The nanobody covered a patch on a ferredoxin from Bacillota made up of one face of a helix, the loop that follows it and the adjoining strand. Charged and polar side chains line the helix, beside a stretch of small hydrophobic residues that extends onto the strand.

Target sequence: MKTLAELEEIRKKMQSKVNIREHGSNVTRIVVGMATCGIAAGARPVLNKIAEEVAKRNLKDVIVTQTGCIGICQYEPVVEVYVPGQEKVTYVKMTPEKAVRMVNDHIVNGNVVYEYTIGAVAK

Starting nanobody sequence: QLQLVESGGGLVQAGGSLRLSCTASGSAFLLGWFRQGPGKEREFVAYINVDTGSTYYADSVKGRFTISRDNAKNTLYLQMNSLKSEDTAVYYCAAWDFADRGFRNVWGKGTRVTVSS

A model of the two together, with the target as the first chain:
Amino acid sequence: MKTLAELEEIRKKMQSKVNIREHGSNVTRIVVGMATCGIAAGARPVLNKIAEEVAKRNLKDVIVTQTGCIGICQYEPVVEVYVPGQEKVTYVKMTPEKAVRMVNDHIVNGNVVYEYTIGAVAK
Amino acid sequence: QLQLVESGGGLVQAGGSLRLSCTASGSAFLLGWFRQGPGKEREFVAYINVDTGSTYYADSVKGRFTISRDNAKNTLYLQMNSLKSEDTAVYYCAAWDFADRGFRNVWGKGTRVTVSS
């Protein structure tokens, strides 16, 4: 049985070191929740679409990752976006179509899609 | 360790055809082709999503190029028809995967395509 400390170290290694090693603090991160409830709610098609948009646009300072622990299953699929110098944006109940708009509007053009955010949806 | 090896490049007359191949040594989430013409930035050509089979093409090659994959041989193909001088470039096989270190780009060394007029 793994200890809590061992699980935290594994998680840190899987997420943080790759991002830090590649681009330091000037990298936008897009994190898709892939816990069991997220997968059941359709997180994999969302992850697929985000990755496709990033790849075809050859976005160089953007890292796409997946994680198991976002902790808000009722809002899955959840996508967190970290733009350097800005507060984290949490998008909820995402779909592949919404992901295309999010990449275009927020990632490429810098305009947060406020109607997809947790603050707008969870009222 | 994912490695990509391209082949099939060469000299071809305008209007002709070539088929590029890329053998991958491991699995990937997306496989695709980019190209870099003289003095230009590397540009997207096409991808195929390994999970879904969905394909996508740059407007400049749509209708002329076809991307496909042979799962048994883990080989990506780019069939290039109706070639134009503008298609002259080094063509790079590309792979994207969500490994332990997140989304990553892996490139082959490239294969040169020259389209003569």
């Amino acid at each position: 049985m793994k200890t809590l400390a061992e699980l935290e170290e594994i998680r840190k290694k899987m997420q943080s070191k790759v991002n830090i090693r590649e681009h330091g603090s000037n990298v936008t991160r897009i994190v898709v929740g892939m816990a069991t409830c997220g997968i059941a709610a359709g997180a994999r098609p969302v992850l697929n679409k985000i990755a496709e948009e990033v790849a075809k646009r050859n976005l160089k300072d953007v890292i796409v990752t997946q994680t198991g622990c976002i902790g808000i299953c009722q809002y899955e699929p959840v996508v967190e976006v970290y733009v350097p110098g800005q507060e984290k944006v949490t998008y909820v109940k995402m779909t592949p179509e919404k992901a295309v708009r999010m990449v275009n509007d927020h990632i490429v053009n810098g305009n947060v899609v406020y109607e997809y955010t947790i603050g707008a949806v969870a009222k | 360790q994912l490695q990509l090896v391209e082949s099939g490049g060469g000299l071809v007359q305008a209007g002709g055809s070539l088929r590029l191949s890329c053998t991958a040594s491991g699995s990937a989430f997306l496989l695709g082709w980019f190209r870099q013409g003289p003095g230009k930035e590397r540009e997207f050509v096409a991808y195929i999503n390994v999970d879904t089979g969905s394909t996508y093409y740059a407007d400049s090659v749509k209708g002329r190029f076809t991307i496909s994959r042979d799962n048994a041989k883990n080989t990506l193909y780019l069939q290039m028809n109706s070639l134009k001088s503008e298609d002259t470039a080094v063509y790079y096989c590309a792979a994207w995967d969500f490994a332990d270190r997140g989304f990553r780009n892996v490139w082959g060394k490239g294969t040169r395509v020259t389209v003569s007029s």

All structures and changes in binding described here came from computation, with none measured experimentally. Residues are numbered sequentially along each chain, without an antibody numbering scheme. Each variant was compared with its parent, the best design up to that point.

## Variant 1: R101M

Binder Arg101, which lay near the like-charged Arg21 of the target, was replaced with methionine. In summary, R101M was predicted to be a neutral change, and the parent was retained. Met101 only grazed target Ile63. Any relief of charge repulsion was apparently too small to matter.

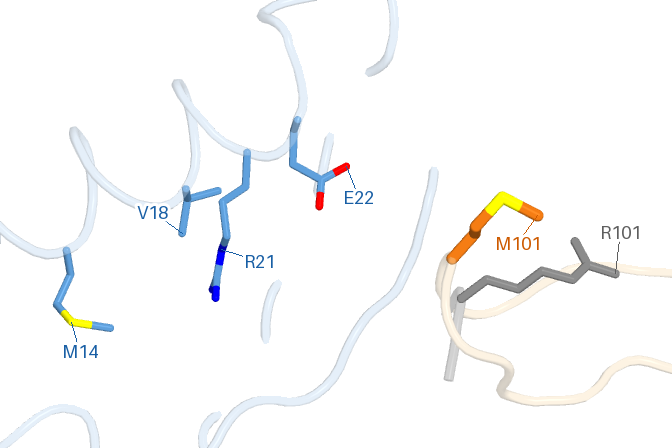
R101M near target Val18, Arg21 and Glu22, with the old side chain in gray, the new one in orange and target residues in blue. The close-ups each come from a single predicted structure, whose polar contacts are dashed; some don't hold up in repeat predictions, and the text doesn't count them.

## Variant 2: F98I

Binder Phe98, which rested against target Leu47 and Val64, became isoleucine. Relative to the parent, F98I was predicted to disfavor complex formation and was dropped. The variant could not be placed reliably on the target. A shorter, branched side chain probably could not fill the hydrophobic space between helix and strand as the ring had.

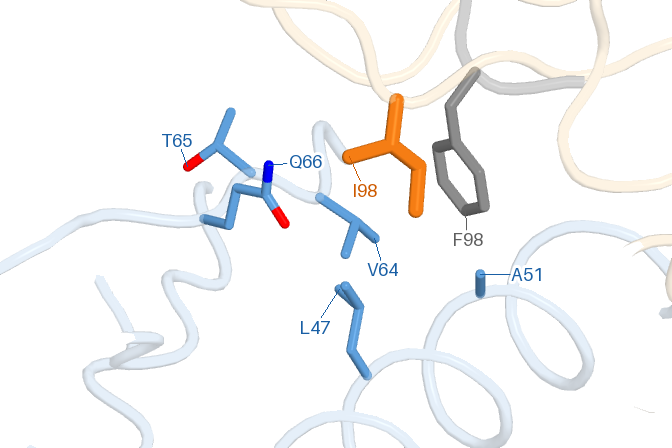
F98I with target Leu47, Ala51 and Val64.

## Variant 3: G102E

Glutamate replaced binder Gly102, which had only marginal contact with target Val64 and Thr65. The prediction marked G102E as affinity-enhancing, and this variant became the parent. Glu102 packed against target Ile63 and Thr65. Binder Phe98 and Arg101 also reached target Gln66, the latter through packing and a backbone-to-backbone hydrogen bond. No salt bridge appeared, so the benefit probably came from a closer fit of the binder loop along the strand.

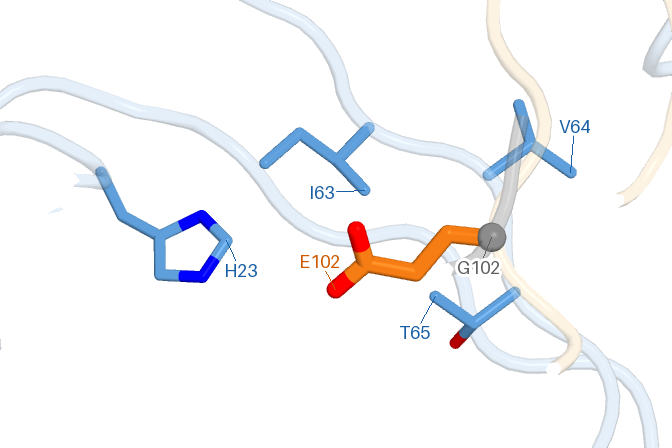
G102E with target Ile63, Val64 and Thr65.

## Variant 4: A99S/F103W

Serine replaced binder Ala99, which had no persistent target contact. Tryptophan replaced binder Phe103, which lay against target Ala51 and Val64 and shared a backbone hydrogen bond with Val64. After A99S/F103W, the binder showed a predicted gain in affinity over the parent, and both mutations were carried forward.

The pose shifted. Ser99 now made the backbone bond to target Val64, while Trp103 lay on target Ala55 and hydrogen-bonded to its backbone. Binder Asn49 and Ser54 gained hydrogen bonds to target Asn48 and Glu52, respectively, and binder Trp96 reached target Ala51. In exchange, binder Phe34 and Phe44 left target Asn58 and Lys56, and binder Tyr47 lost its hydrogen bond to target Glu52. The indole NH, a donor that phenylalanine lacks, may have favored the new arrangement, but neither mutation was tested alone.

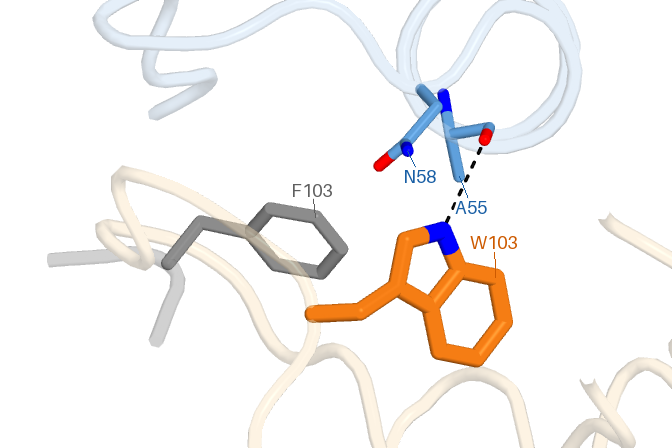
F103W with target Ala55 and Asn58, the old binder superimposed on the new pose.

## Variant 5: W103Y

Binder Trp103, which contacted target Ala55 through packing and a hydrogen bond to its backbone, became tyrosine. Predicted binding after W103Y was far worse than that of the parent, which was kept. No dependable pose emerged. Tyrosine is also aromatic and can donate a hydrogen bond, so the size of the indole and the position of its donor probably mattered.

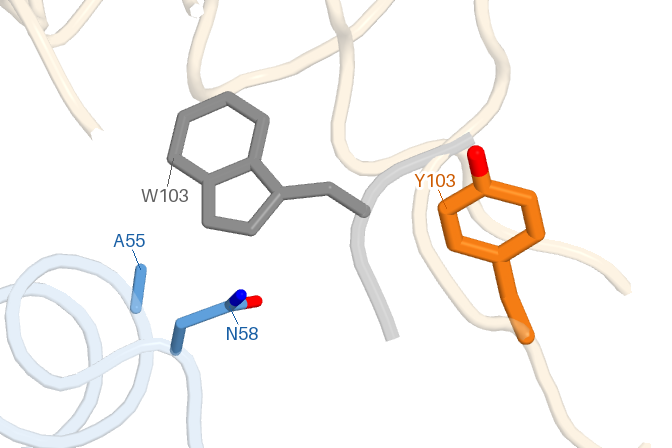
W103Y overlaid on the parent's pose, with target Ala55 and Asn58.

## Variant 6: D51E/D100Y

Binder Asp51, salt-bridged to target Arg44, became glutamate, and binder Asp100, which brushed target Val62 and Ile63, became tyrosine. Overall, the pair was a predicted setback and was discarded. Glu51 kept the salt bridge and added a hydrogen bond to target Asn48, whereas Tyr100 found no lasting contact. Binder Ser99 and Arg101 lost their backbone bonds to target Val64 and Asp61, and Arg101 also left target Val27. These losses flanked position 100, suggesting that tyrosine disturbed the loop, although the two effects were not separated.

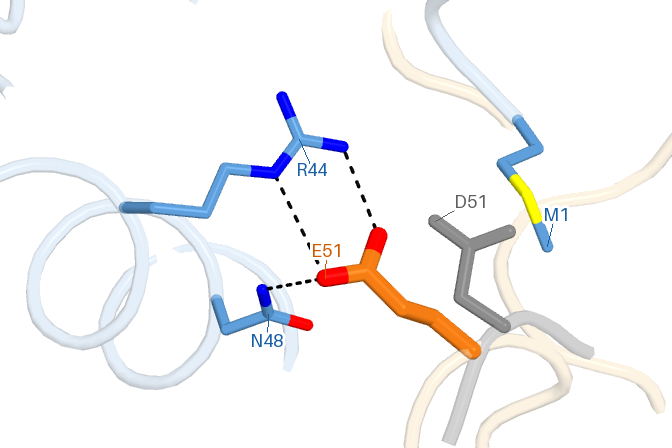
D51E with target Arg44 and Asn48.

## Variant 7: T52S/D100F

Serine replaced binder Thr52, which lightly touched target Asn48 and Glu52, and phenylalanine replaced binder Asp100, at the fringe of target Val62 and Ile63. Relative to the parent, the pair was predicted to disfavor complex formation strongly and was not kept. The bound arrangement was uncertain. Both variants with a ring at position 100 had now fared poorly, hinting that aspartate supported the loop's shape, but a cost from T52S could not be excluded.

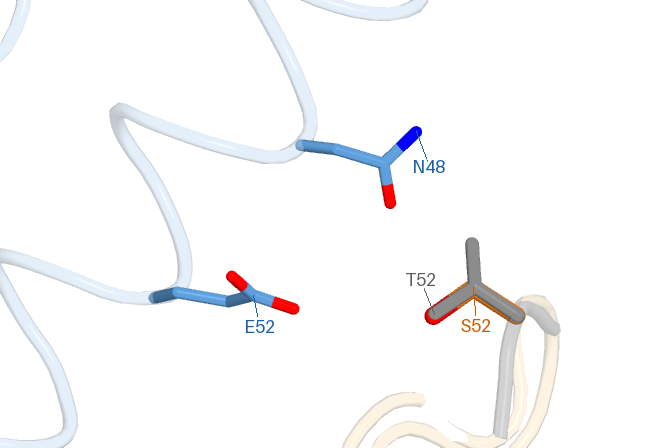
T52S overlaid on the parent's pose, with target Asn48 and Glu52.

## Variant 8: L30Y

Binder Leu30, which sat against Glu52 on the target helix, was changed to tyrosine. L30Y was computed to be strongly affinity-reducing, and leucine stayed. The model gave no reliable placement. The longer, rigid ring may have been too bulky to sit so close to the helix.

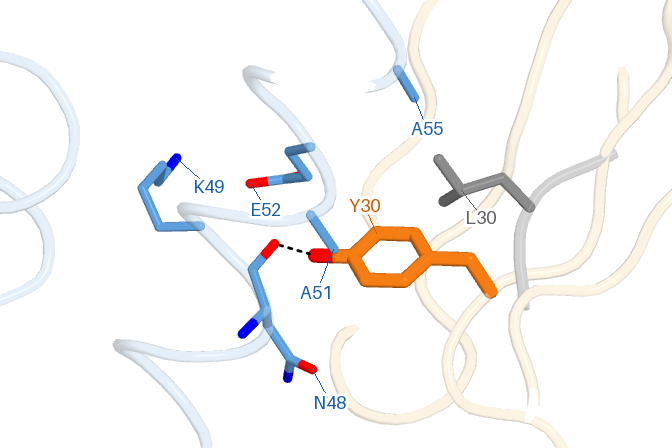
L30Y with target Asn48, Ala51, Glu52 and Ala55.

## Variant 9: W96L

Leucine replaced binder Trp96, which covered target Ala51, Ala55 and Val64. After W96L, the binder showed a large predicted loss in affinity, and the parent stood. The complex was poorly defined. Alanines leave a shallow hydrophobic surface that suits a broad ring, and leucine was probably too small to span it.

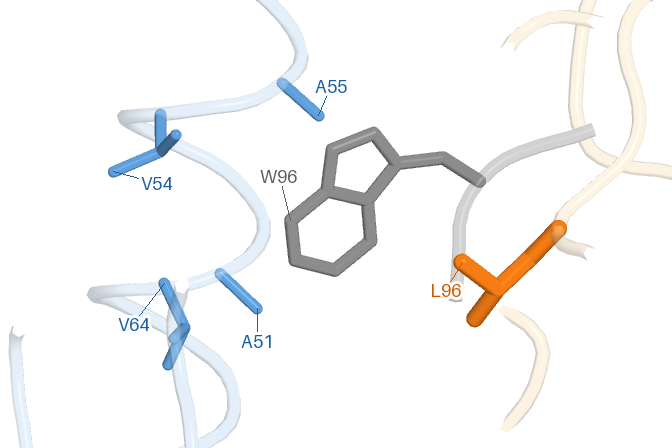
W96L overlaid on the parent's pose, with target Ala51, Val54, Ala55 and Val64.

## Variant 10: N49H

Binder Asn49, hydrogen-bonded to target Asn48 and Glu52, became histidine. Modelled binding after N49H was worse than that of the parent, so asparagine was retained. His49 packed against and hydrogen-bonded to Glu52 but made no bond to Asn48. Binder Phe34 and Tyr47 regained their lost interactions with target Asn58 and Glu52. However, binder Leu30 and Ser54 lost theirs with Glu52, and the salt bridge from binder Asp51 to target Arg44 broke. The larger imidazole probably upset a closely fitted polar network.

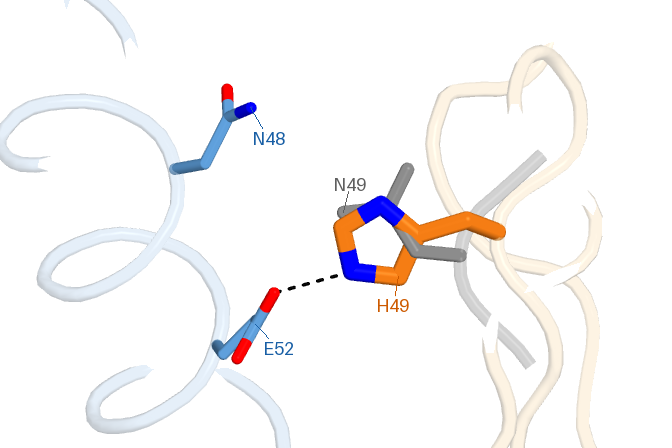
N49H with target Asn48 and Glu52.

## Variant 11: Y56L

Binder Tyr56, which lay against target Lys56, was replaced with leucine. In sum, Y56L was a large predicted setback and was dropped. No trustworthy pose was obtained. An aromatic face suits both the aliphatic stem and the positive charge of lysine, and leucine was probably a poor substitute.

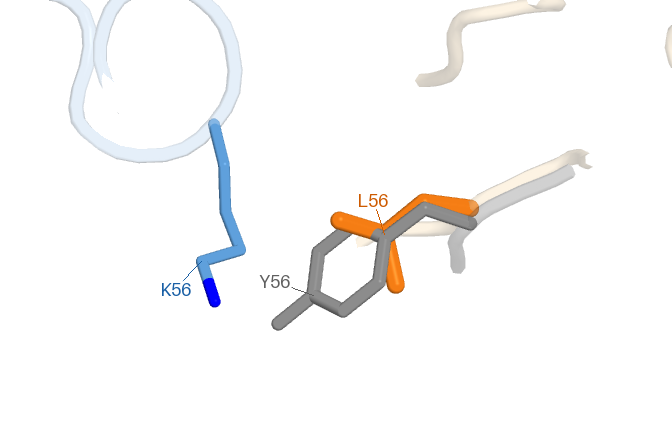
Y56L with target Lys56.

## Variant 12: R101N

Asparagine replaced binder Arg101. In the current parent, this arginine contacted target Val27, Asp61 and Ile63, and held Asp61 by both a salt bridge and a backbone hydrogen bond. Relative to the parent, R101N was predicted to disfavor complex formation strongly and was rejected.

The pose moved, leaving Asn101 against target Ile63 and hydrogen-bonded to the backbone of target Val64. Binder Ser99 lost its bond to Val64, and binder Glu102 lost a salt bridge to target Lys60. At target Glu52, binder Tyr47 gained a hydrogen bond as binder Ser54 lost one. Arginine's reach and charge probably anchored the loop. Its replacement in R101M may have been tolerated because the starting pose had no Asp61 salt bridge to lose.

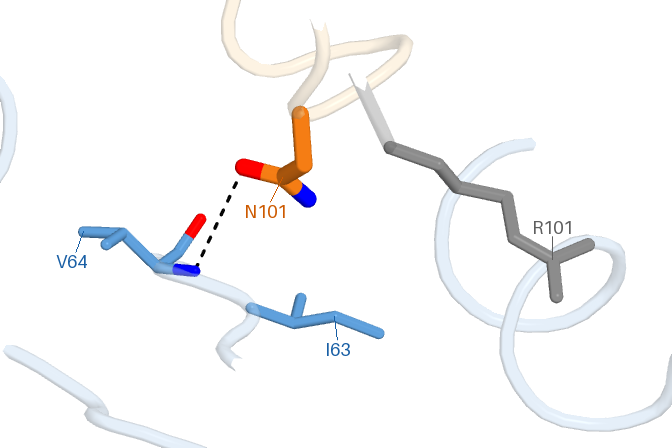
R101N with target Ile63 and Val64, the old binder superimposed on the new pose.

## Variant 13: V50L

Binder Val50, which made no persistent contact with the target, became leucine. V50L was computed to be affinity-enhancing and was carried into the new parent. Leu50 had no persistent target contact either, so direct contacts did not explain the result. It may have altered packing within the binder and steadied its neighbors Asn49 and Asp51.

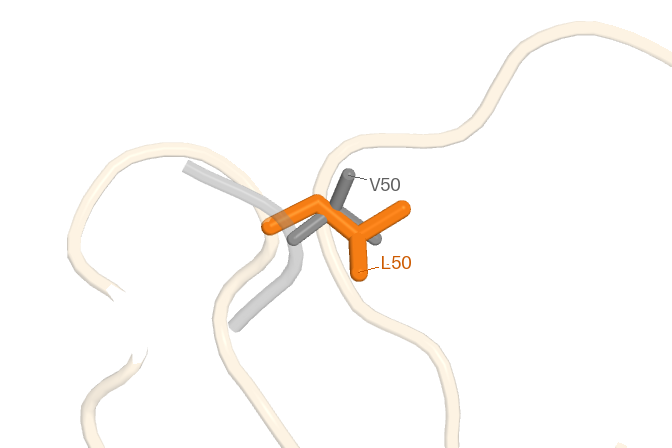
V50L, with no target residue near enough to be drawn.

## Variant 14: W96L

Leucine again replaced binder Trp96, now in the parent carrying Leu50, where the ring still covered target Ala51, Ala55 and Val64. After W96L, the expected affinity fell far below the parent's, and tryptophan was kept. The model again failed to settle on a pose, suggesting that a broad ring was needed with either residue at position 50.

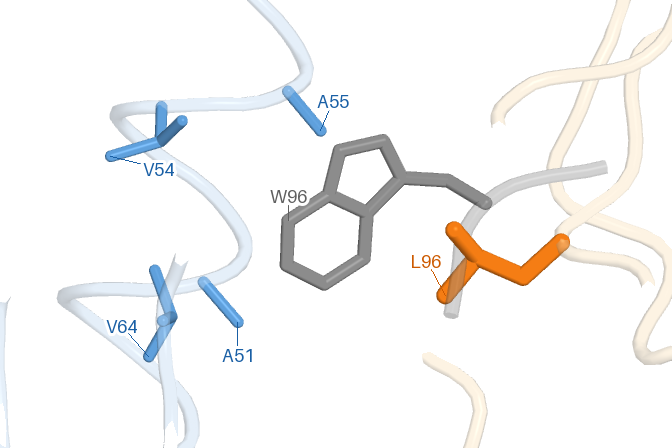
W96L overlaid on the pose of the Leu50 parent, with target Ala51, Ala55 and Val64.

## Variant 15: Y47H

Histidine replaced binder Tyr47, which in this parent lay against target Glu52 and Lys56 and hydrogen-bonded to Glu52. Predicted binding after Y47H was far worse than that of the parent, which was retained. The variant's position on the target was unresolved. The shorter ring probably could not reach the glutamate while also covering the lysine.

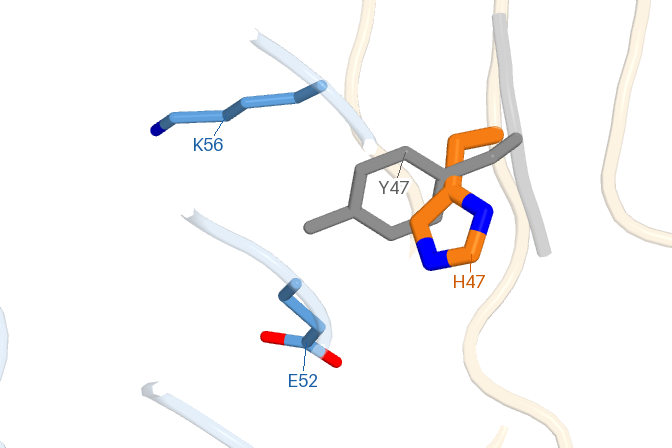
Y47H overlaid on the parent's pose, with target Glu52 and Lys56.

## Variant 16: E102Y/W103T

Binder Glu102, salt-bridged to target Lys60, became tyrosine. Binder Trp103, which rested on target Ala55 and Asn58 and bonded to the Ala55 backbone, became threonine. Taken together, the mutations were a large predicted setback, and neither was kept. No reliable complex was modelled. Losing the indole might have been enough, given W103Y, but losing the negative charge could also have contributed.

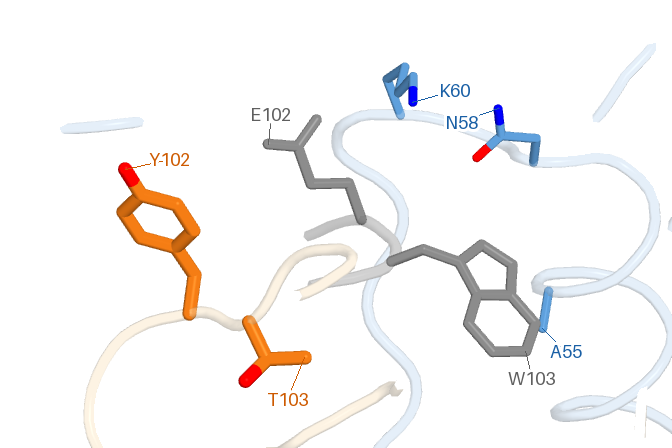
E102Y/W103T overlaid on the parent's pose, with target Ala55, Asn58 and Lys60.

## Final design

The best design was variant 13, which carried V50L/A99S/G102E/F103W. Its predicted binding was far better than that of the starting nanobody, and its interface was modelled with confidence.

Final sequence: QLQLVESGGGLVQAGGSLRLSCTASGSAFLLGWFRQGPGKEREFVAYINLDTGSTYYADSVKGRFTISRDNAKNTLYLQMNSLKSEDTAVYYCAAWDFSDREWRNVWGKGTRVTVSS

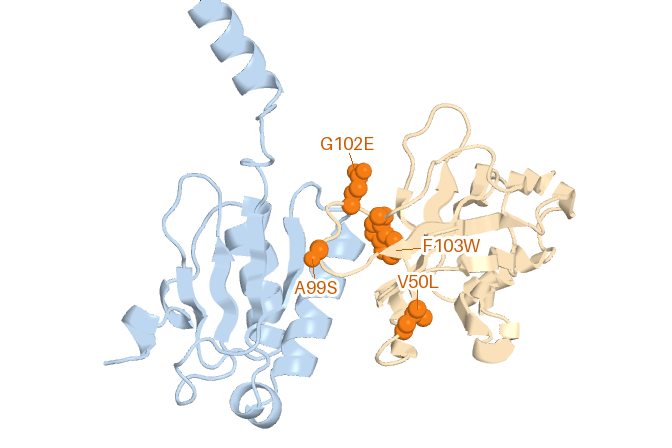
The whole final complex, with the target in pale blue, the binder in pale orange and side chains that differ from the start as orange spheres.

## What the predictions favored

The predictions favored large aromatic side chains over the target's hydrophobic patch of Leu47, Ala51, Ala55 and Val64. Binder Trp96, Phe98 and Trp103 supplied them, with Trp103 also hydrogen-bonding to the helix backbone.

Along the polar side of the helix, they favored binder Tyr47 and Tyr56 against target Lys56, Tyr47 and Leu30 against target Glu52, and a compact Asn49 bridging target Asn48 and Glu52. An acidic residue at binder position 51 paired with target Arg44. At the target loop, binder Arg101 and Glu102 complemented the charges of Asp61 and Lys60, while the backbone of binder Ser99 bonded to target Val64 on the strand. Leucine was preferred to valine at binder position 50 despite having no steady contact.

The changes to avoid in the binder, by these predictions, were smaller side chains at positions 47, 56, 96, 98 and 103, bulkier rings at 30 and 49, and a short neutral residue at 101 once arginine engaged target Asp61. Aromatic residues at binder position 100 were also suspect, although they were only tested alongside other mutations.